Biochemist: The target is EthD, an ethyl tert-butyl ether degradation protein from Haliscomenobacter, and the binder is a 91-residue minibinder.

Target sequence: MYQLIFLYPPPADVEQFEADFAAHLVLLHEKAGIPAASKPYTLTKFMPTPDGALVYYLMLTLHFESAEALDAAAESKAMQEVGTDVYRISTGGVPAILMGNTE

Starting binder: GKSLPQQLFETFQQIYMILLRGGKLDEPEAILELIEEYFSPEEIELLREVAKEMGGDDDEGDSLEKVVDFLLDVFENGKFLSLIAKLRKKQ

Computed backbone of the complex, before any changes:
Amino acid sequence: MYQLIFLYPPPADVEQFEADFAAHLVLLHEKAGIPAASKPYTLTKFMPTPDGALVYYLMLTLHFESAEALDAAAESKAMQEVGTDVYRISTGGVPAILMGNTE
Amino acid sequence: GKSLPQQLFETFQQIYMILLRGGKLDEPEAILELIEEYFSPEEIELLREVAKEMGGDDDEGDSLEKVVDFLLDVFENGKFLSLIAKLRKKQ
């Protein structure tokens, strides 16, 4: 299983980020043609630990059957607009964008 | 150790965020200044290679004009994930 992962640093204004991220998900559903009730991705909100401040607040993981499917999505016009929006909403700093293979 | 494609993408993100905050994403002179300040010669050569692969001109001139044009295209058309995908294949 292949994954496209977005990691967002902690925003100073969490309420604003949550609103922006909700709008971001609406954009993702519209551009990728995902029905509103379908969620072919996972969201992880990171819990603080006693050993330090959070490096990331939220992780969005998109799942793909193959490397070819991931590459096709990454190069699609649908994901170009979504990709720009990632930087708009990442008010806590530079987002991390990762690609991986889970075994 | 960071690979050259990884270094390039990190440098790209830095200049993108600077330009975005300054409202200068469509200003070729501002882009050129940041290219000269932030990108190493090796990163510039990889950018030329990637620009060619993403449908850019096959011009091998020494000017940074084509690199600036490529970055303008990436910014305007939101080609960030496409750039990541191309760079991943270079690792």

Where is the site?

Structural biologist: It spans target helix residues between Leu70 and Arg88, loop residues between Ser90 and Pro95, and strand residues Phe6, Ile97 and Met99. All structures and outcomes here are computed, not measured.

Biochemist: Each variant builds on the best design so far, the incumbent. Leu81Arg replaces a leucine in binder helix 5 that nestles among target Phe6, Ala74, Met79, Gly83 and Ile97. If built, would it beat the starting design?

Structural biologist: Probably not; it is predicted to fall far short. No reliable placement emerges, presumably because this hydrophobic pocket cannot accommodate a long, charged side chain.

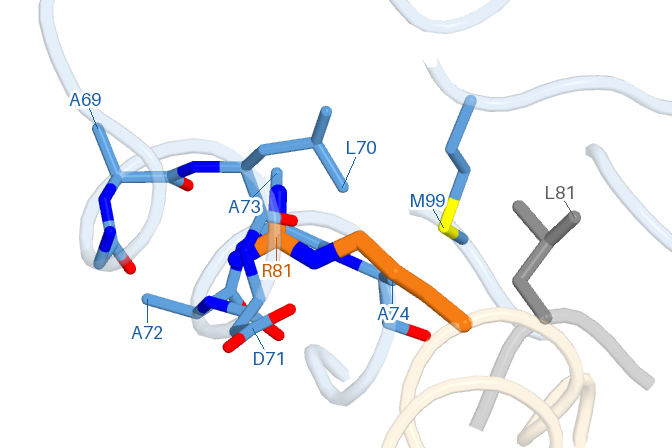
Leu81Arg laid onto the earlier design's pose near target Leu70, Ala74 and Met99, with the old side chain gray, the new one orange and target residues blue. Here and below, any dashes link polar atoms that lie close in one sampled model; a bond that most other predictions lack is treated as absent in the text.

Biochemist: Binder Arg88 forms a salt bridge with target Asp71 and rests against Met99. Is Arg88Glu favorable?

Structural biologist: No, the prediction is unfavorable. The docking is uncertain, but reversing the charge would trade attraction to Asp71 for repulsion.

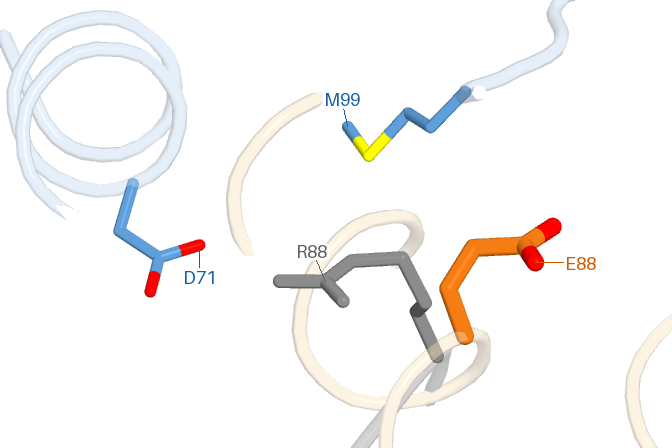
Arg88Glu with target Asp71 and Met99.

Biochemist: Phe9, in binder helix 1, grazes target Tyr87. Does Phe9Asp improve complementarity?

Structural biologist: No, predicted binding worsens, with no dependable arrangement. A carboxylate may be costly beside this nonpolar surface.

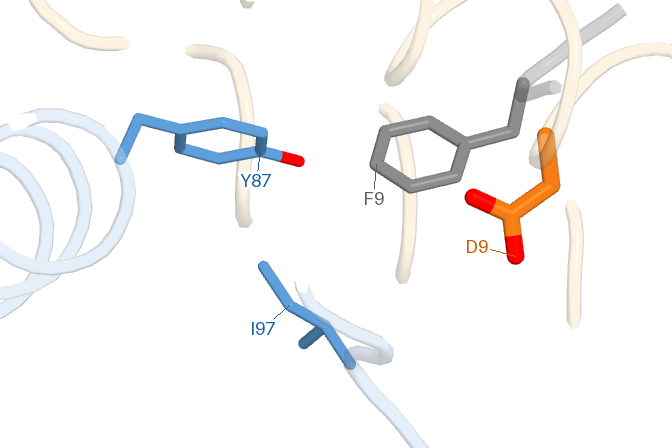
Phe9Asp with target Tyr87 and Ile97.

Biochemist: Gly78, in a binder loop, brushes target Gln80 and Thr84. Does Gly78Ser strengthen or weaken the complex?

Structural biologist: It weakens the modelled complex and leaves its geometry unsettled. Those faint contacts explain little, though the loop may need glycine's backbone freedom.

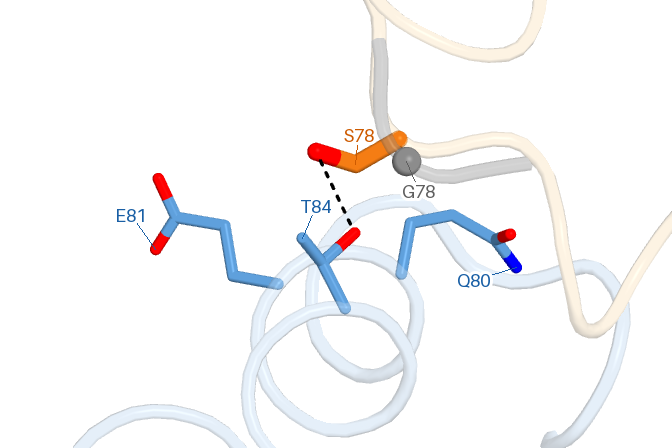
Gly78Ser with target Gln80, Glu81 and Thr84.

Biochemist: Gln13, in binder helix 1, hydrogen-bonds to target Tyr87 and the Pro95 backbone, and lies against Tyr87 and Val94. Is Gln13Ile a gain, a loss or neutral?

Structural biologist: A large predicted loss, without a trustworthy placement. Isoleucine's side chain cannot make those hydrogen bonds, which is the likely cause.

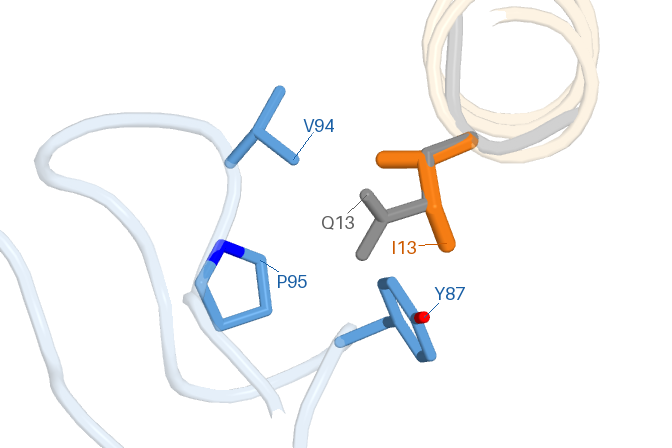
Gln13Ile laid onto the earlier design's pose, with target Tyr87, Val94 and Pro95.

Biochemist: Binder Leu20, further along helix 1, just reaches target Tyr87. Would Leu20Trp beat the incumbent?

Structural biologist: Probably not; they are predicted to be about even. Tryptophan also only skims Tyr87, so its extra bulk apparently goes unused.

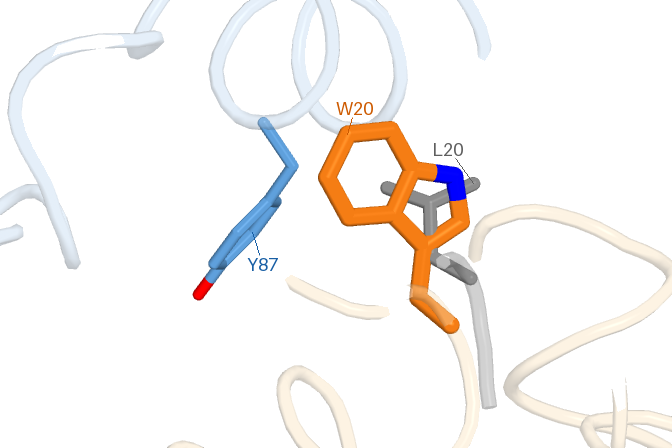
Leu20Trp with target Tyr87.

Biochemist: Lys89, in binder helix 5, forms a salt bridge with target Asp71. Is Lys89Arg favorable?

Structural biologist: It is neutral in the prediction. Arginine pairs with target Glu75 as well as Asp71, but exposed salt bridges compete with water, which may explain the lack of benefit.

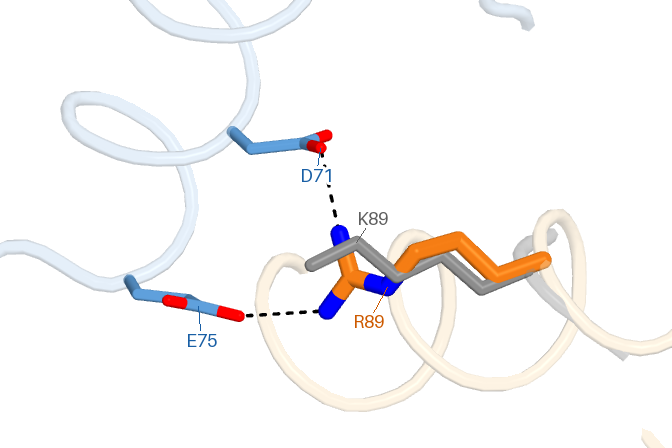
Lys89Arg with target Asp71 and Glu75.

Biochemist: Binder Met17 lightly contacts target Tyr87, Ser90, Gly93 and Val94, while binder Ala85 grazes target Asp71, Ala74, Glu75 and Met99. Does Met17Ser+Ala85Leu improve the fit?

Structural biologist: No, computed binding worsens, and the new contacts are uncertain. Serine might give up useful nonpolar surface, or leucine might crowd the interface; their effects cannot be separated.

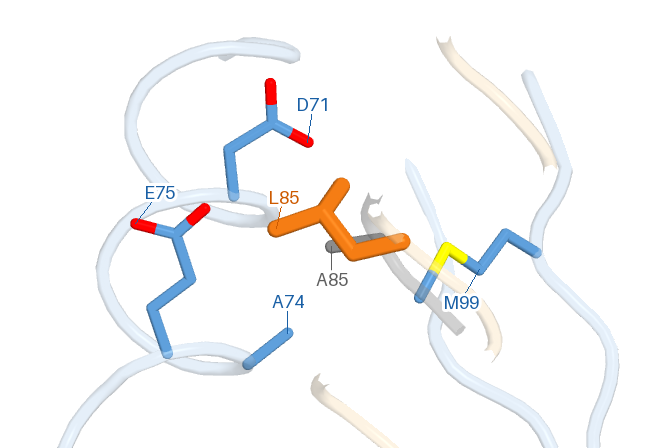
Ala85Leu with target Asp71, Ala74, Glu75 and Met99.

Biochemist: Lys79, in binder helix 5, has marginal contact with target Gln80. Does Lys79Arg strengthen or weaken the complex?

Structural biologist: Neither, by prediction. Arginine stays equally peripheral. Binder Leu20 gains packing against target Tyr87, while binder Leu81 loses target Gly83, and binder Ser82 and Lys86 lose target Glu75. These shifts seem to cancel or matter little.

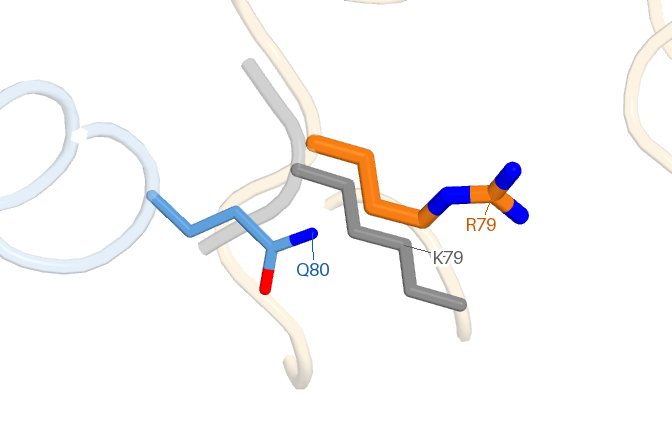
Lys79Arg with target Gln80.

Biochemist: Gln13Met replaces the glutamine that hydrogen-bonds to target Tyr87 and Pro95. Gain, loss or neutral?

Structural biologist: A predicted loss, with no convincing docked structure. Methionine has similar reach but no amide, suggesting that shape alone is insufficient here.

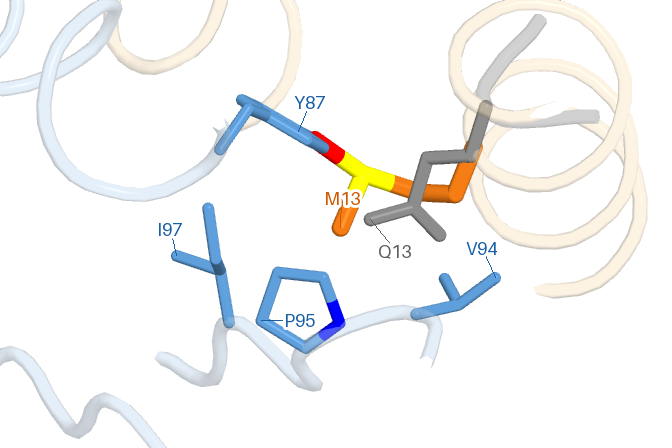
Gln13Met with target Tyr87, Val94, Pro95 and Ile97.

Biochemist: Ala85Val replaces the helix 5 alanine that grazes target Asp71, Ala74, Glu75 and Met99. Would it beat the incumbent, still the starting design?

Structural biologist: Most likely, yes, by a large predicted margin, and it becomes the incumbent. Valine presses against target Asp71, Glu75 and Met99, and binder Met17 settles onto target Tyr87. Binder Leu81 loses target Gly83, while binder Ser82 loses its backbone hydrogen bond to target Ala74 and its packing against Glu75. Valine's added methyl groups probably fill a gap, outweighing those losses; even acidic residues offer carbon atoms to pack against.

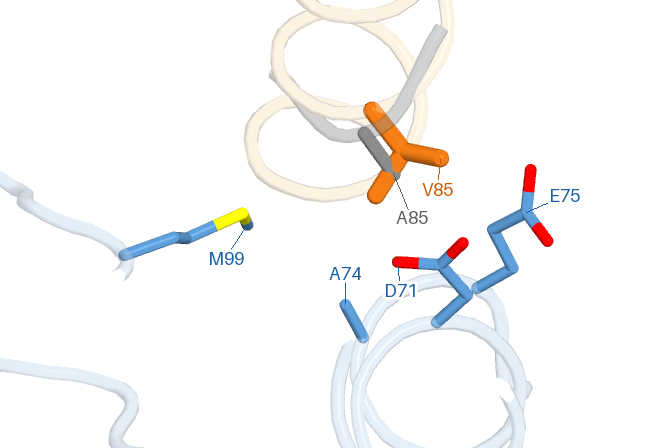
Ala85Val with target Asp71, Ala74, Glu75 and Met99.

Biochemist: With Val85 in place, binder Gln13 still hydrogen-bonds to target Tyr87 and Pro95. Is Gln13Met favorable in this background?

Structural biologist: No, it is predicted to be strongly unfavorable. Methionine touches Tyr87 but loses the hydrogen bonds and target Val94, and binder Met17 slips off Tyr87. Binder Lys79, Leu81 and Ser82 pick up target Gln80, Gly83 and Glu75, respectively, but this packing apparently cannot make up for the amide.

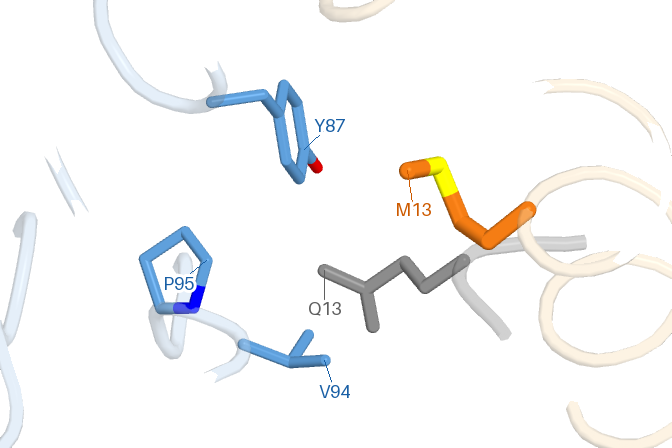
Gln13Met with target Tyr87, Val94 and Pro95.

Biochemist: Gln13Asp+Leu81Ala changes that same glutamine and the leucine contacting target Phe6, Ala74, Met79 and Ile97. Does complementarity improve?

Structural biologist: No, modelled binding is far worse. Asp13 retains only target Val94, and Ala81 only target Ala74. Binder Met17 shifts from target Tyr87 to Val94, binder Gly78 gains a backbone hydrogen bond to target Thr84, and binder Lys79 meets target Gln80. Both the lost glutamine bonds and the emptied pocket could contribute.

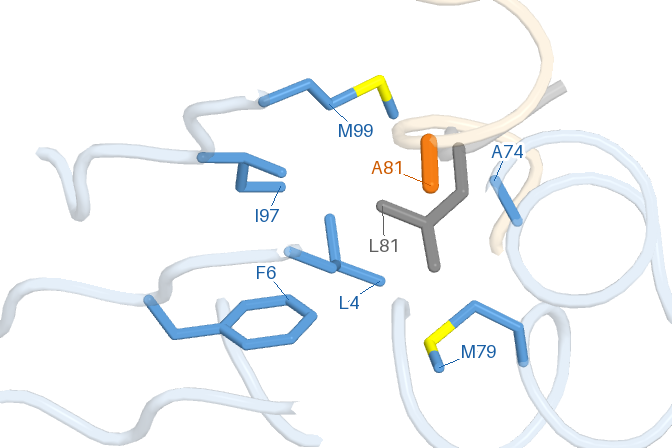
Leu81Ala with target Phe6, Ala74, Met79 and Ile97.

Biochemist: Phe12, in binder helix 1, has no persistent target contact, while Phe80, in helix 5, leans on target Thr84 and Tyr87. Does Phe12Val+Phe80Met strengthen or weaken the complex?

Structural biologist: It strengthens the predicted complex, so both replacements join Val85 in the incumbent. Val12 makes no lasting contact either, and Met80 keeps only Tyr87. Binder Met17 gains target Val94 and binder Leu81 regains target Gly83, while binder Ile84 loses target Met99. Smaller side chains may let the helices settle better, but neither replacement can be credited alone.

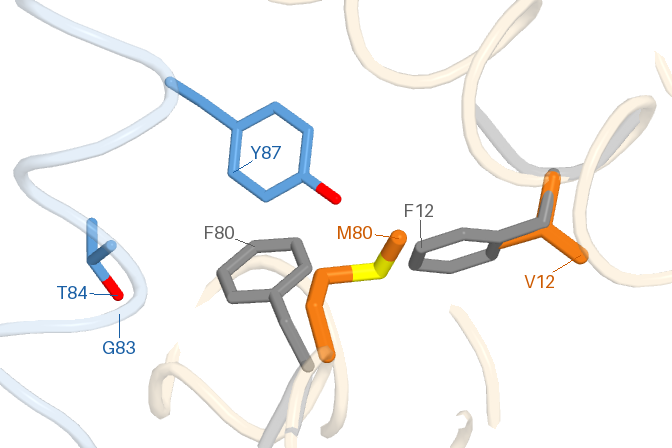
Phe12Val+Phe80Met with target Gly83, Thr84 and Tyr87.

Biochemist: Binder Leu81 now sits among target Phe6, Ala74, Met79, Gly83 and Ile97. Is Leu81Phe a gain, a loss or neutral?

Structural biologist: Neutral as computed, so leucine stays. Phenylalanine touches the same residues, suggesting that the pocket accepts either large hydrophobic side chain.

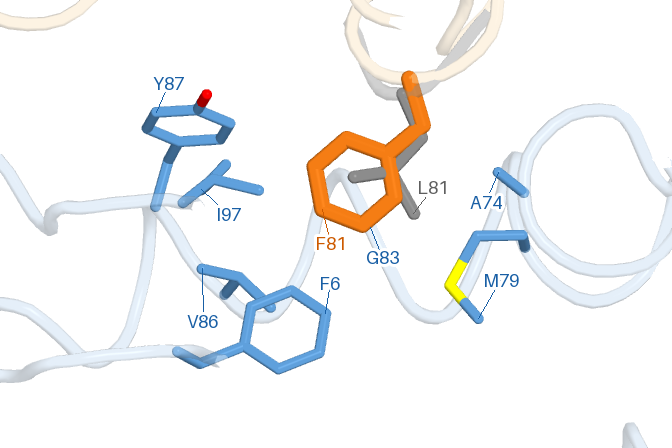
Leu81Phe with target Phe6, Ala74, Met79, Gly83 and Ile97.

Biochemist: Asn77, in binder helix 4, scarcely reaches target Gln80. Would Asn77Glu beat the incumbent?

Structural biologist: Most likely, yes; predicted binding improves, and it is carried forward. Glutamate also only brushes Gln80, so the contacts do not explain the gain. Its greater preference for helices might help.

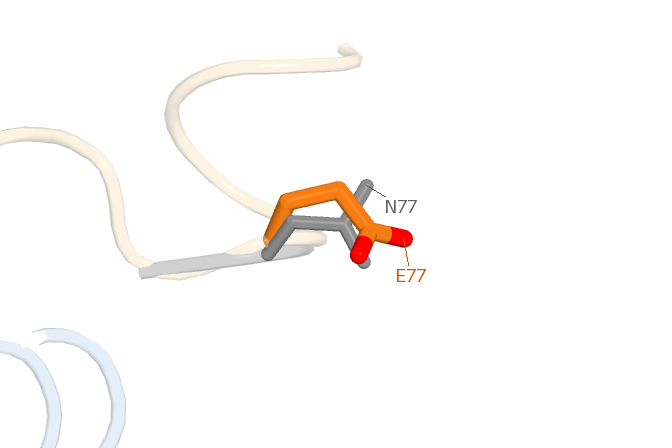
Asn77Glu, with no target residue close enough to be drawn.

Biochemist: Binder Gln13 and Met17 both lie against target Tyr87 and Val94, with the glutamine's hydrogen bonds intact. Is Gln13Trp+Met17Ile favorable?

Structural biologist: No, it is highly unfavorable in the prediction, with no credible placement. Bulky tryptophan probably disrupts the hydrogen bonding, though branched isoleucine may also fit poorly.

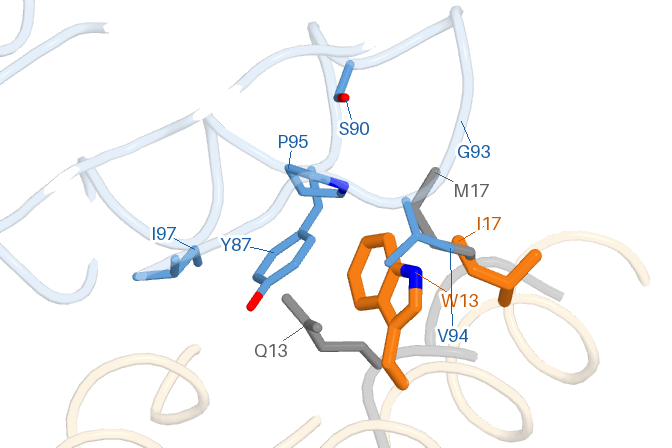
Gln13Trp+Met17Ile with target Tyr87, Ser90, Gly93, Val94 and Pro95.

Biochemist: Binder Met80 rests on target Tyr87. Does Met80Glu improve complementarity?

Structural biologist: No, predicted binding worsens. Glutamate still touches Tyr87, but a charge probably suits that ring less well than nonpolar methionine or phenylalanine does.

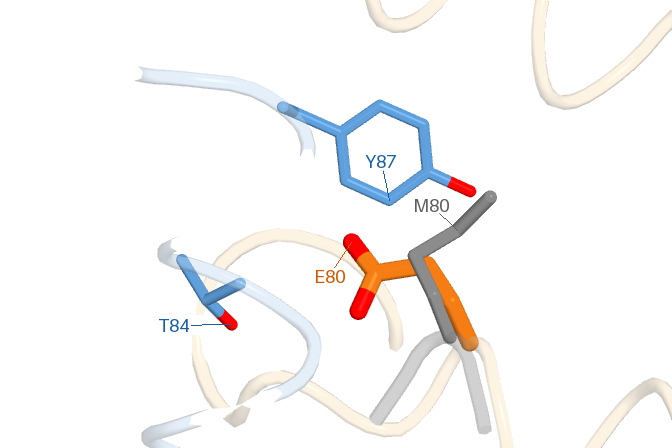
Met80Glu with target Thr84 and Tyr87.

Biochemist: Which design is best overall?

Structural biologist: The one carrying Phe12Val+Asn77Glu+Phe80Met+Ala85Val, which is predicted to bind far better than the start and has a confidently modelled interface.

Final binder: GKSLPQQLFETVQQIYMILLRGGKLDEPEAILELIEEYFSPEEIELLREVAKEMGGDDDEGDSLEKVVDFLLDVFEEGKMLSLIVKLRKKQ

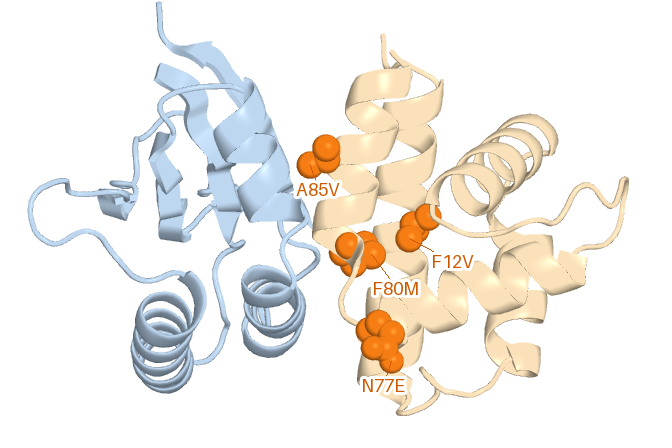
The whole final complex, with the target pale blue, the binder pale orange and side chains that differ from the start as orange spheres.

Biochemist: What does this target want from a binder?

Structural biologist: On binder helix 1, the predictions favor glutamine at 13, hydrogen-bonded to target Tyr87 and the Pro95 backbone. Binder Tyr16, Met17 and Leu20 gather around that tyrosine, joined by Met80 from helix 5, while binder Phe9 and Ile84 cover target Ile97.

On binder helix 5, they favor leucine or phenylalanine at 81 for the hydrophobic pocket, compact valine at 85, and positive side chains at 88 and 89 facing target Asp71. They also favor binder Glu77, and Val12 together with Met80, for less clear reasons.

Enlarging binder Leu20 or exchanging Lys79 or Lys89 for arginine brings no expected benefit. The predictions argue against replacing binder Gln13, putting serine at 78 or arginine at 81, and placing acidic side chains at 9, 80 or 88.